Side-chain replacements in a minibinder against an RNA methyltransferase

The target was an RNA methyltransferase from Gammaproteobacteria.

Target sequence: MTQPEGFSCIGLINPKSPENVGAIMRAAGCYGVASVFYTGTRYDRAKQFVTDTKRVSDHIPLIGVERLQDVLPLGCVPVAVEMVEGAVELPRYRHPRRAFYIFGSEDEQLAKTREIREWCRDVVYIPTIGCMNLAASVNVVLYDRLAKGNRMQE

Starting binder sequence: MRARLDAVFEEVLKGLTEEQQRRVRKFHRVFVRKMEQVAREDAGDPAKAAHRHSALIEFLRRMFNPNE

The predicted pose of the binder on its target:
């Protein structure tokens, strides 16, 4: 009865791989993410040729949009997940109760998305030695949020 | 169904400032298009389509209720 009712959703910038999007949707189901949004056309075109992405969780909306800024939920803090100058390392980050986590594609910098990075209130990065797969990065951020549940920002 | 979606949007708008209402109205078209996509994808499975539509409506309520 007293558990915080945190709210999270995910924004994916121009994702490419139906495999990655499928893994992200499975993670969203595991962590209770409210919705996943994406931009760009690469995923829409690629999913026409795949066999299994339509079986990813039907309980969580997966919604293509032109701009992630147009779909920021009320009271949500947009949080970019990107290794850039000034980003906070994830272990030291306190997640907002309502968060919109923004991830770039694996094969492109957030170059098209300078506007989005500047729009986000917070920028965090996962302090690992090597590069991490997009879907794995989503899982790490979501588990870090889960693990810190009682220490979220209001 | 479109009628259920429109009713939820109407309910949500009543509690919002004019600025918040402008933001919410931008979203309405996105939700309508997604509901239509679901109806097409699952045209042969009405129960599945209805379930997915209900999920969209549930998300809508959470999206615009900052107090949860």
């Amino acid at each position: 009865m007293t558990q915080p009712e945190g709210f999270s959703c995910i924004g994916l910038i121009n994702p490419k791989s139906p495999e990655n999007v499928g893994a992200i949707m499975r993670a969203a189901g595991c962590y209770g993410v409210a919705s996943v949004f994406y931009t760009g056309t690469r995923y829409d075109r690629a999913k026409q040729f795949v066999t299994d992405t339509k079986r990813v969780s039907d309980h969580i909306p997966l919604i293509g949009v032109e701009r992630l800024q147009d779909v920021l939920p009320l009271g949500c803090v947009p949080v970019a997940v990107e290794m850039v100058e000034g980003a906070v390392e994830l272990p030291r980050y306190r997640h907002p109760r309502r968060a919109f986590y923004i991830f770039g594609s694996e094969d492109e910098q957030l170059a098209k998305t300078r506007e989005i990075r500047e729009w986000c209130r917070d920028v965090v990065y996962i302090p690992t030695i090597g590069c991490m797969n997009l879907a794995a990065s989503v899982n790490v951020v979501l588990y870090d949020r889960l693990a810190k549940g009682n220490r979220m920002q209001e | 169904m479109r009628a259920r979606l429109d009713a939820v949007f109407e309910e949500v708008l009543k509690g919002l400032t004019e600025e918040q209402q402008r933001r919410v109205r931008k979203f309405h078209r996105v939700f309508v298009r997604k509901m239509e996509q679901v109806a097409r994808e699952d045209a042969g499975d009405p129960a599945k389509a209805a379930h997915r539509h209900s999920a969209l409506i549930e998300f809508l309520r959470r999206m615009f209720n900052p107090n949860e």

All structures and effects described here were computed from models of the binding interface, not measured.

The first variant had tyrosine in place of Lys48, in the binder's third helix, and was predicted to bind about as well as the start. Lysine had formed a salt bridge with target Asp58 but lay near the like charge of target Arg55. Tyrosine rested against Asp58 and hydrogen-bonded to the backbone of target Lys54, while binder His51 lost its packing on target His59. Gains and losses apparently cancelled, and the start remained the working design.

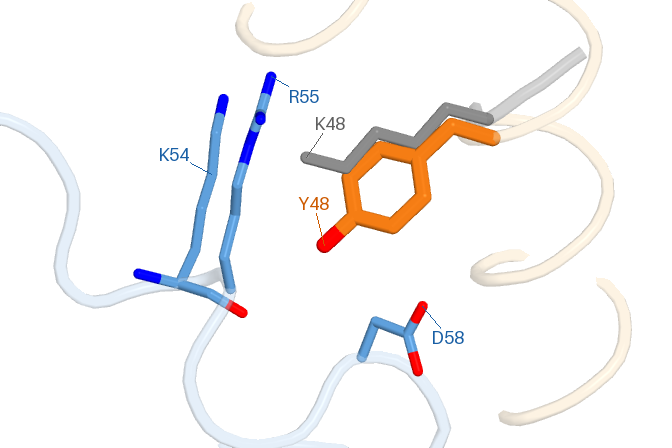
Tyrosine in place of Lys48 near target Lys54, Arg55 and Asp58, with the old side chain gray, the new one orange and target residues blue. These views use one predicted model apiece and draw its polar contacts as dashes; only those that persist from model to model count as bonds in the text.

The next variant combined phenylalanine in place of Leu16, aspartate in place of Lys34, glutamate in place of Gln37 and methionine in place of Ala55. The predicted effect was strongly negative. Leu16 had lain against target Leu74 and Ala55 against target His59, while Lys34 had bonded to the backbone of target Leu62. The variant could not be placed reliably on the target, so its contacts offered no explanation.

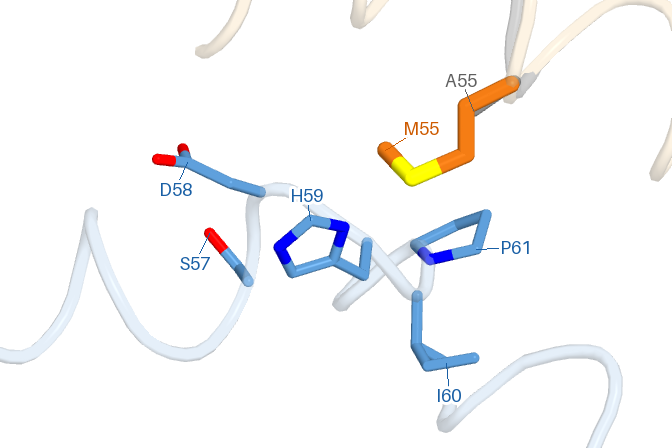
Methionine in place of Ala55, with target residues Ser57 to Pro61.

Tryptophan in place of Val30, in the second helix, was predicted to bind far worse. Valine had only grazed target Ile63 and Val65. The indole packed against both, but binder Lys34 lost its hydrogen bond to the backbone of target Leu62. So large a ring may have pushed the helix away from its neighboring contacts.

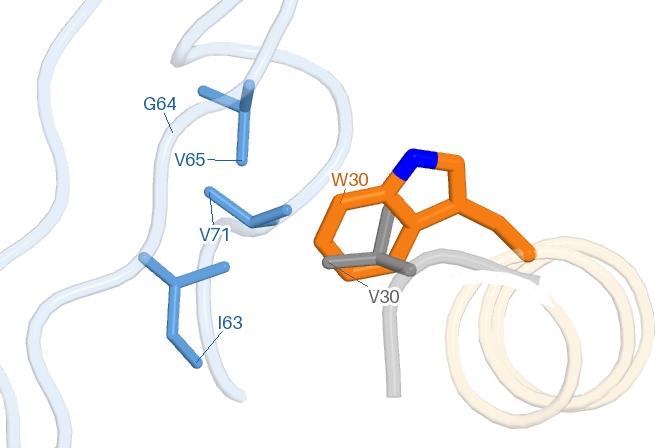
Tryptophan in place of Val30, with target Ile63, Gly64, Val65 and Val71.

Valine in place of Gln20, leucine in place of Phe27, tyrosine in place of Phe59 and leucine in place of Arg62 were together expected to reduce affinity. Val20 gained packing on target Leu74, Leu27 stayed against target Val71, and Tyr59 added a hydrogen bond to target Ser35. Leu62, however, lost arginine's packing on target Phe7 and its backbone hydrogen bond to target Arg98. These losses may have outweighed the gains, although no replacement was isolated.

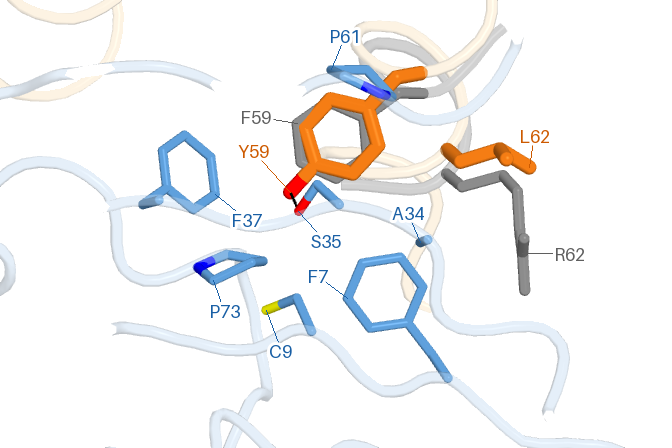
Tyrosine in place of Phe59 and leucine in place of Arg62, with target residues including Phe7, Ser35, Phe37 and Pro61.

Asparagine in place of Arg52, in the third helix, had a large negative predicted effect. The contacts did not account for it: arginine had only brushed target Asp58, and asparagine only brushed target His59. One possibility was that a positive charge near Asp58 helped without close contact.

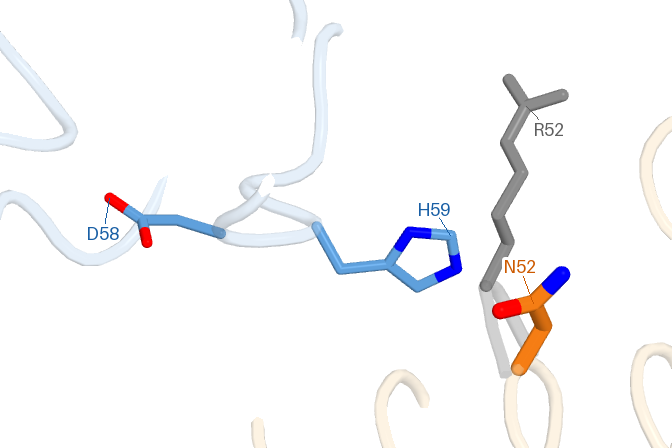
Asparagine in place of Arg52, with target Asp58 and His59.

With lysine in place of Arg52, predicted binding was essentially unchanged. Lysine made the same glancing contact with target Asp58. Set beside the asparagine result, this suggested that the position needed a long, positively charged side chain and that either would serve. Arginine was retained.

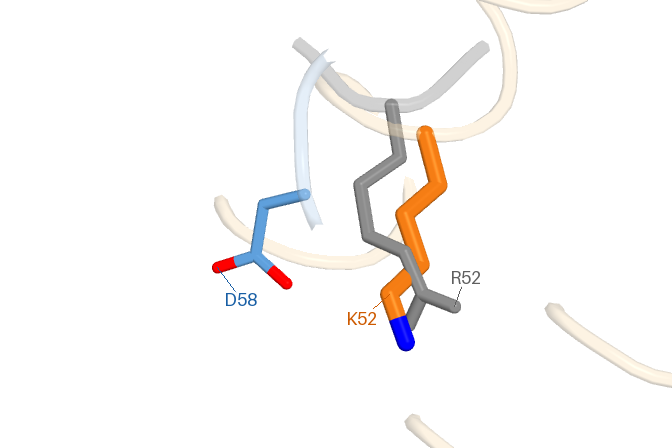
Lysine in place of Arg52, with target Asp58.

Another variant carried aspartate in place of Phe27, tyrosine in place of Val30, methionine in place of Lys34 and asparagine in place of Arg52. It was predicted to bind much worse. Tyr30 lay against target Val65, Asp70 and Val71, but Asp27 gave up phenylalanine's nonpolar contact with Val71. Met34 kept the packing on target Ile63 and had no amino group to bond to the backbone of target Leu62. Since Asn52 had been very costly alone, the share of the others was uncertain.

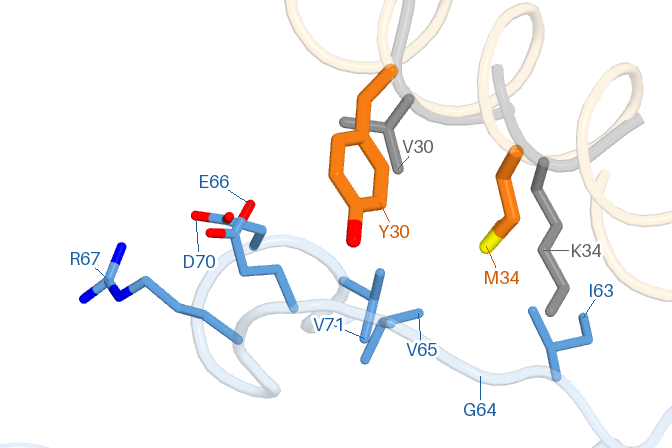
Methionine in place of Lys34 and tyrosine in place of Val30, with the old binder laid onto the new pose near target Ile63, Val65, Asp70 and Val71.

Methionine in place of Phe27, tryptophan in place of Arg62, arginine in place of Met63 and lysine in place of Pro66 were jointly expected to reduce affinity greatly. The original residues had covered target Val71, Phe7, Pro73 and Leu74. Bringing charges onto this nonpolar surface was a plausible cause, but there was no dependable model of the complex against which to check it.

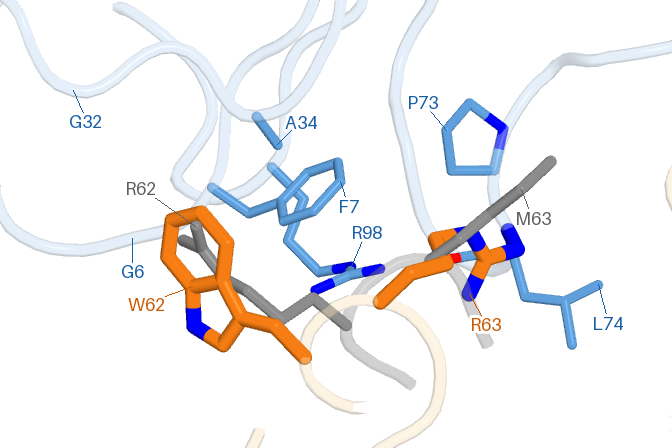
Arginine in place of Met63 and tryptophan in place of Arg62, with target residues including Phe7, Pro73, Leu74 and Arg98.

Tryptophan in place of Met63, near the end of the third helix, was predicted to bind far better. Methionine had packed against target Val71 and Pro73 while its backbone hydrogen-bonded to target Leu74 and Arg98. Tryptophan kept all of this, extended the packing to target Leu72 and Leu74, and donated a hydrogen bond to the backbone of Val71. A broad ring bearing an NH group probably suited this nonpolar patch with its accessible backbone carbonyl.

Neighboring contacts also shifted. Binder Arg23 and Val24 settled against target Leu72 and Leu74, respectively, while binder Phe59 drew away from target Phe7 and binder Phe64 from target Leu74. This variant became the working design.

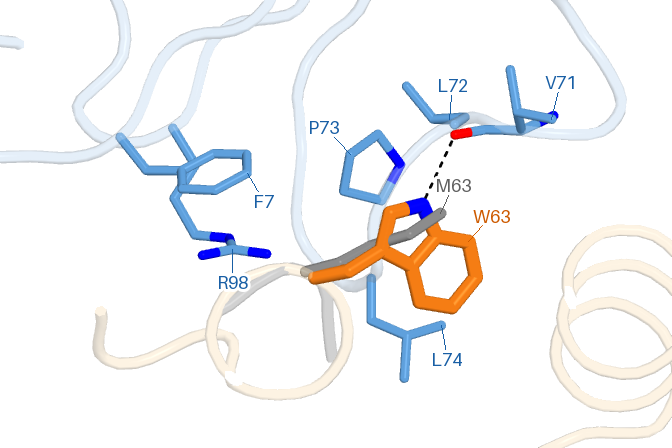
Tryptophan in place of Met63, with target Phe7, Val71 to Leu74 and Arg98.

On this background, leucine in place of Phe59 had a neutral predicted effect. Leucine no longer reached target Phe37 but still covered target Ala34, Ser35 and Pro61, and binder Ala55 gained contact with Pro61. An aromatic ring thus seemed dispensable here, although the replacement was not kept.

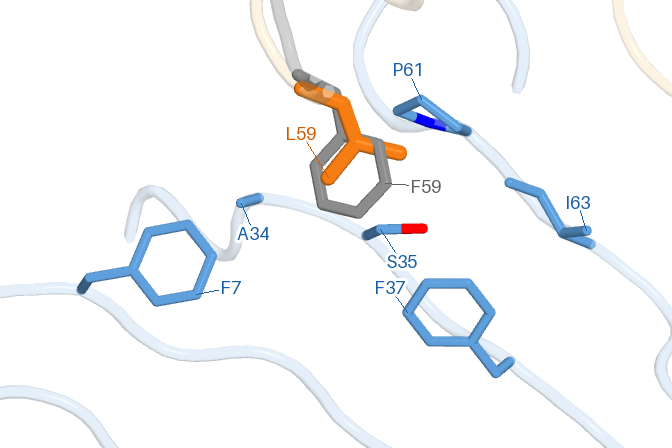
Leucine in place of Phe59, with target residues including Ala34, Ser35, Phe37 and Pro61.

Arginine in place of Lys48 was expected to leave affinity about the same. In the working design, lysine sat near the positive charge of target Arg55. Arginine instead lay against target Asp58 and formed a salt bridge with it, and binder Arg52 gained one too. Exposed ion pairs often yield little because water already solvates both partners well, which may have been the case here.

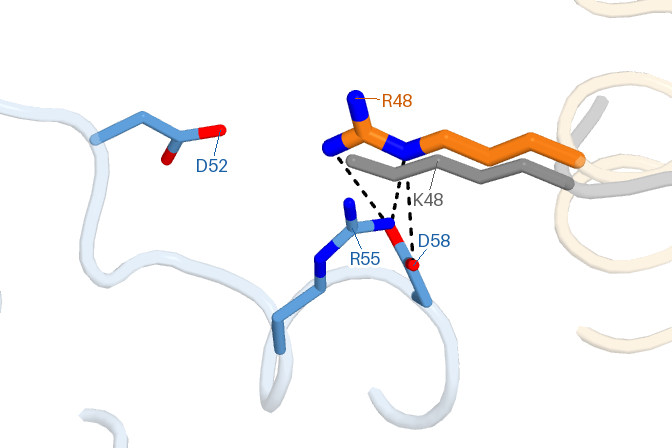
Arginine in place of Lys48, with target Asp52, Arg55 and Asp58.

A variant with alanine in place of Phe64 was predicted to bind neither better nor worse. With Trp63 present, phenylalanine only skimmed target Leu74, as did alanine, so the ring apparently contributed little. Binder Arg23 moved its packing from target Leu72 to Leu74, binder Val30 eased off target Val71, and binder Arg62 lost a hydrogen bond to the backbone of target Gly6, all without evident net cost.

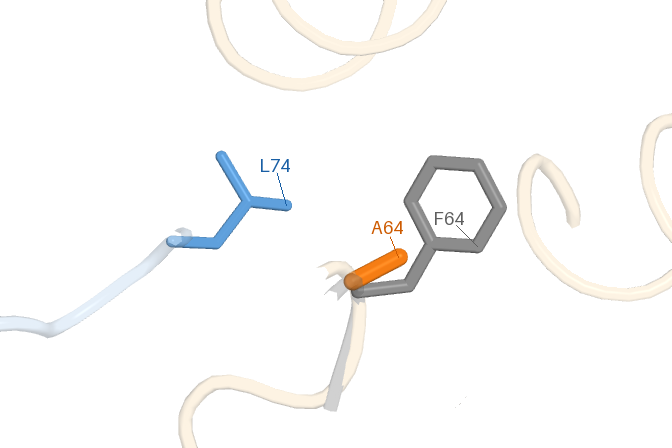
Alanine in place of Phe64, with target Leu74.

Tyrosine in place of both Lys26 and Lys48 was then combined with tryptophan in place of both Arg62 and Phe64. The predicted effect was large and negative. Tyr26 packed on target Asp70 and Val71 but forfeited the salt bridge to Asp70, and Tyr48 hardly reached the target. Trp62 lost the bond to target Gly6. Trp64 gained contact with target Leu74, while binder Arg23, Val24 and Val30 all lost packing. The added bulk may have displaced the second helix, though no single ring could be blamed.

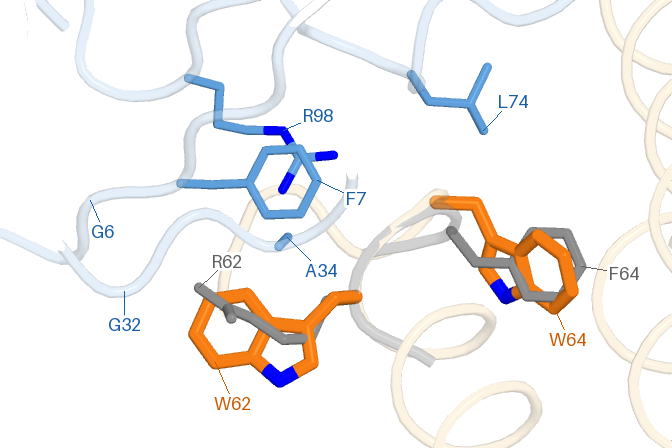
Tryptophan in place of Arg62 and of Phe64, with target residues including Gly6, Phe7, Leu74 and Arg98.

Tyrosine in place of Arg62, made alone, was predicted to bind worse. It preserved the packing on target Phe7 and the backbone bond to target Arg98 but not the bond to target Gly6. That bond had also disappeared in the neutral Ala64 variant, so its loss seemed an insufficient explanation. A rigid aromatic ring may have fitted this site poorly.

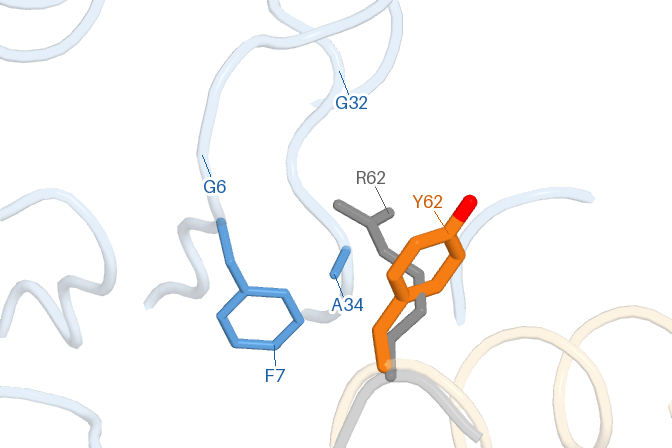
Tyrosine in place of Arg62, with target Gly6, Phe7, Gly32 and Ala34.

Little change in affinity was expected from tyrosine in place of Pro66, in the binder's tail. Proline had rested on target Leu74, whereas tyrosine found no lasting partner. Binder Lys48 and Arg52 gained salt bridges to target Asp58, and binder Asn65 exchanged one hydrogen bond to target Arg98 for another. Either the proline contact was minor or these shifts offset its loss.

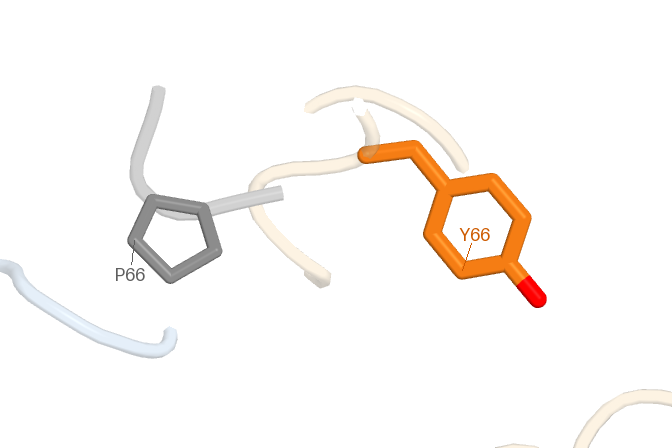
Tyrosine in place of Pro66, with the old binder laid onto the new pose and no target residue near enough to draw.

For tryptophan in place of Glu68, the binder's C-terminal residue, the predicted effect was negative. Glutamate had hovered near target Gly6, Phe7, Arg97 and Arg98. Tryptophan made a backbone hydrogen bond to Arg98, but its ring found nothing to pack against. Removing a negative charge near these arginines may have explained the loss.

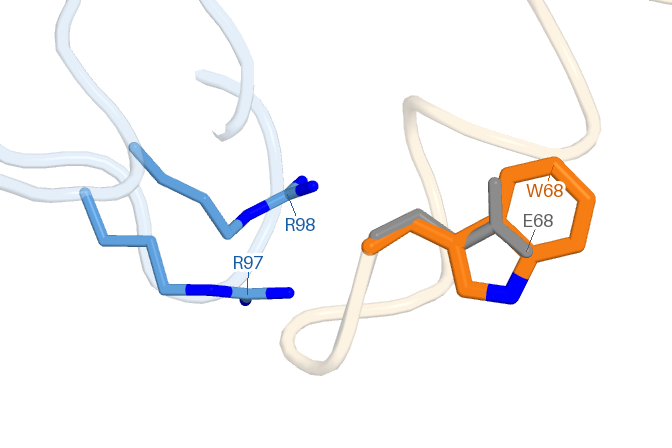
Tryptophan in place of Glu68, with target Arg97 and Arg98.

Isoleucine in place of Val30, arginine in place of His51, leucine in place of Phe59 and alanine in place of Phe64 were together expected to enhance affinity. The contacts gave no clear reason. Ile30 touched target Val65 and Val71 more lightly than valine had, Arg51 lost histidine's hydrogen bond to target His59, and binder Arg62 lost its bond to target Gly6. In return, binder Ala55 met target Pro61, binder Arg23 shifted onto target Leu74, and binder Lys48 no longer lay close to target Arg55. Leu59 and Ala64 had each been neutral alone, so the gain could have come from the other replacements or from the combination. All four joined Trp63 in the working design.

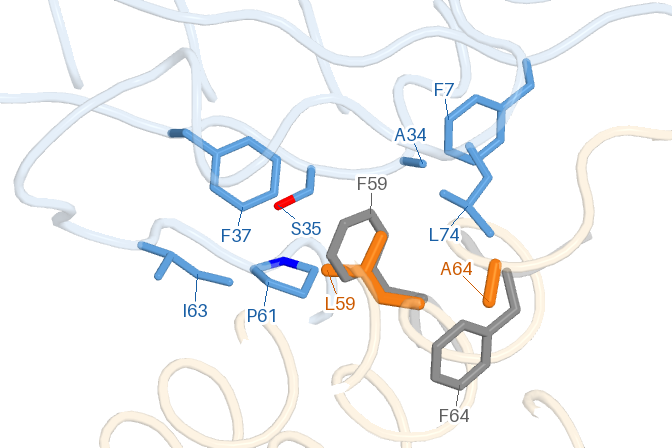
Leucine in place of Phe59 and alanine in place of Phe64, with target residues including Ala34, Ser35, Pro61 and Leu74.

Arginine in place of Lys48 was tried on this new background and made no appreciable difference to predicted binding. Lysine already lay against target Asp58, and arginine added a salt bridge to it. As before, the ion pair seemed to be worth little, and lysine stayed.

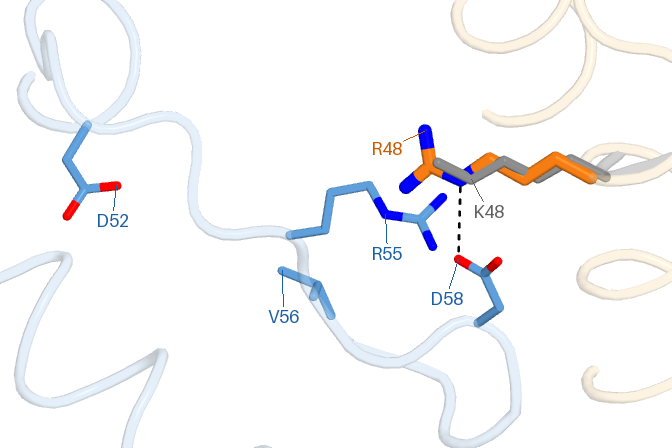
Arginine in place of Lys48, with target Asp52, Arg55, Val56 and Asp58.

With valine in place of Arg62, the binder was predicted to bind about equally well. Valine kept both the packing on target Phe7 and the backbone bond to target Arg98. On this background, at least, the position did not appear to need a charge. The working design was left unchanged.

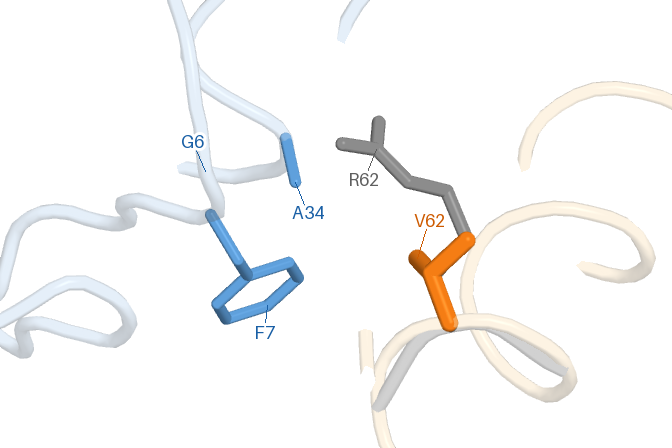
Valine in place of Arg62, with target Gly6, Phe7 and Ala34.

The best design overall therefore carried Ile30, Arg51, Leu59, Trp63 and Ala64. It had a confidently modelled interface and was predicted to bind far better than the start.

Final binder sequence: MRARLDAVFEEVLKGLTEEQQRRVRKFHRIFVRKMEQVAREDAGDPAKAARRHSALIELLRRWANPNE

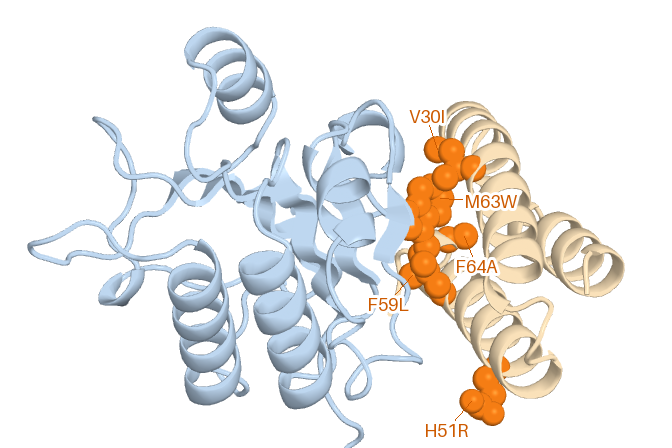
The whole final complex, with the target pale blue, the binder pale orange and the side chains that differ from the start as orange spheres.

Above all, the predictions favored tryptophan at binder position 63, where it covered target Val71 to Leu74 and hydrogen-bonded to that segment's backbone. Binder Leu16, Arg23, Val24 and Phe27 lined the same patch, and binder Lys34 bonded to the backbone of target Leu62. Elsewhere in the binder, they favored valine or isoleucine at 30, arginine or lysine at 52, and leucine or phenylalanine at 59. Arginine or, on the final background, valine served at 62 against target Phe7, and alanine sufficed at 64.

The predictions disfavored tryptophan at binder positions 30 and 68, asparagine at 52 and an aromatic ring at 62. Charges at 27 and 63 also appeared unfavorable, although they were seen only in combinations. Extra salt bridges to target Asp58 brought no predicted gain.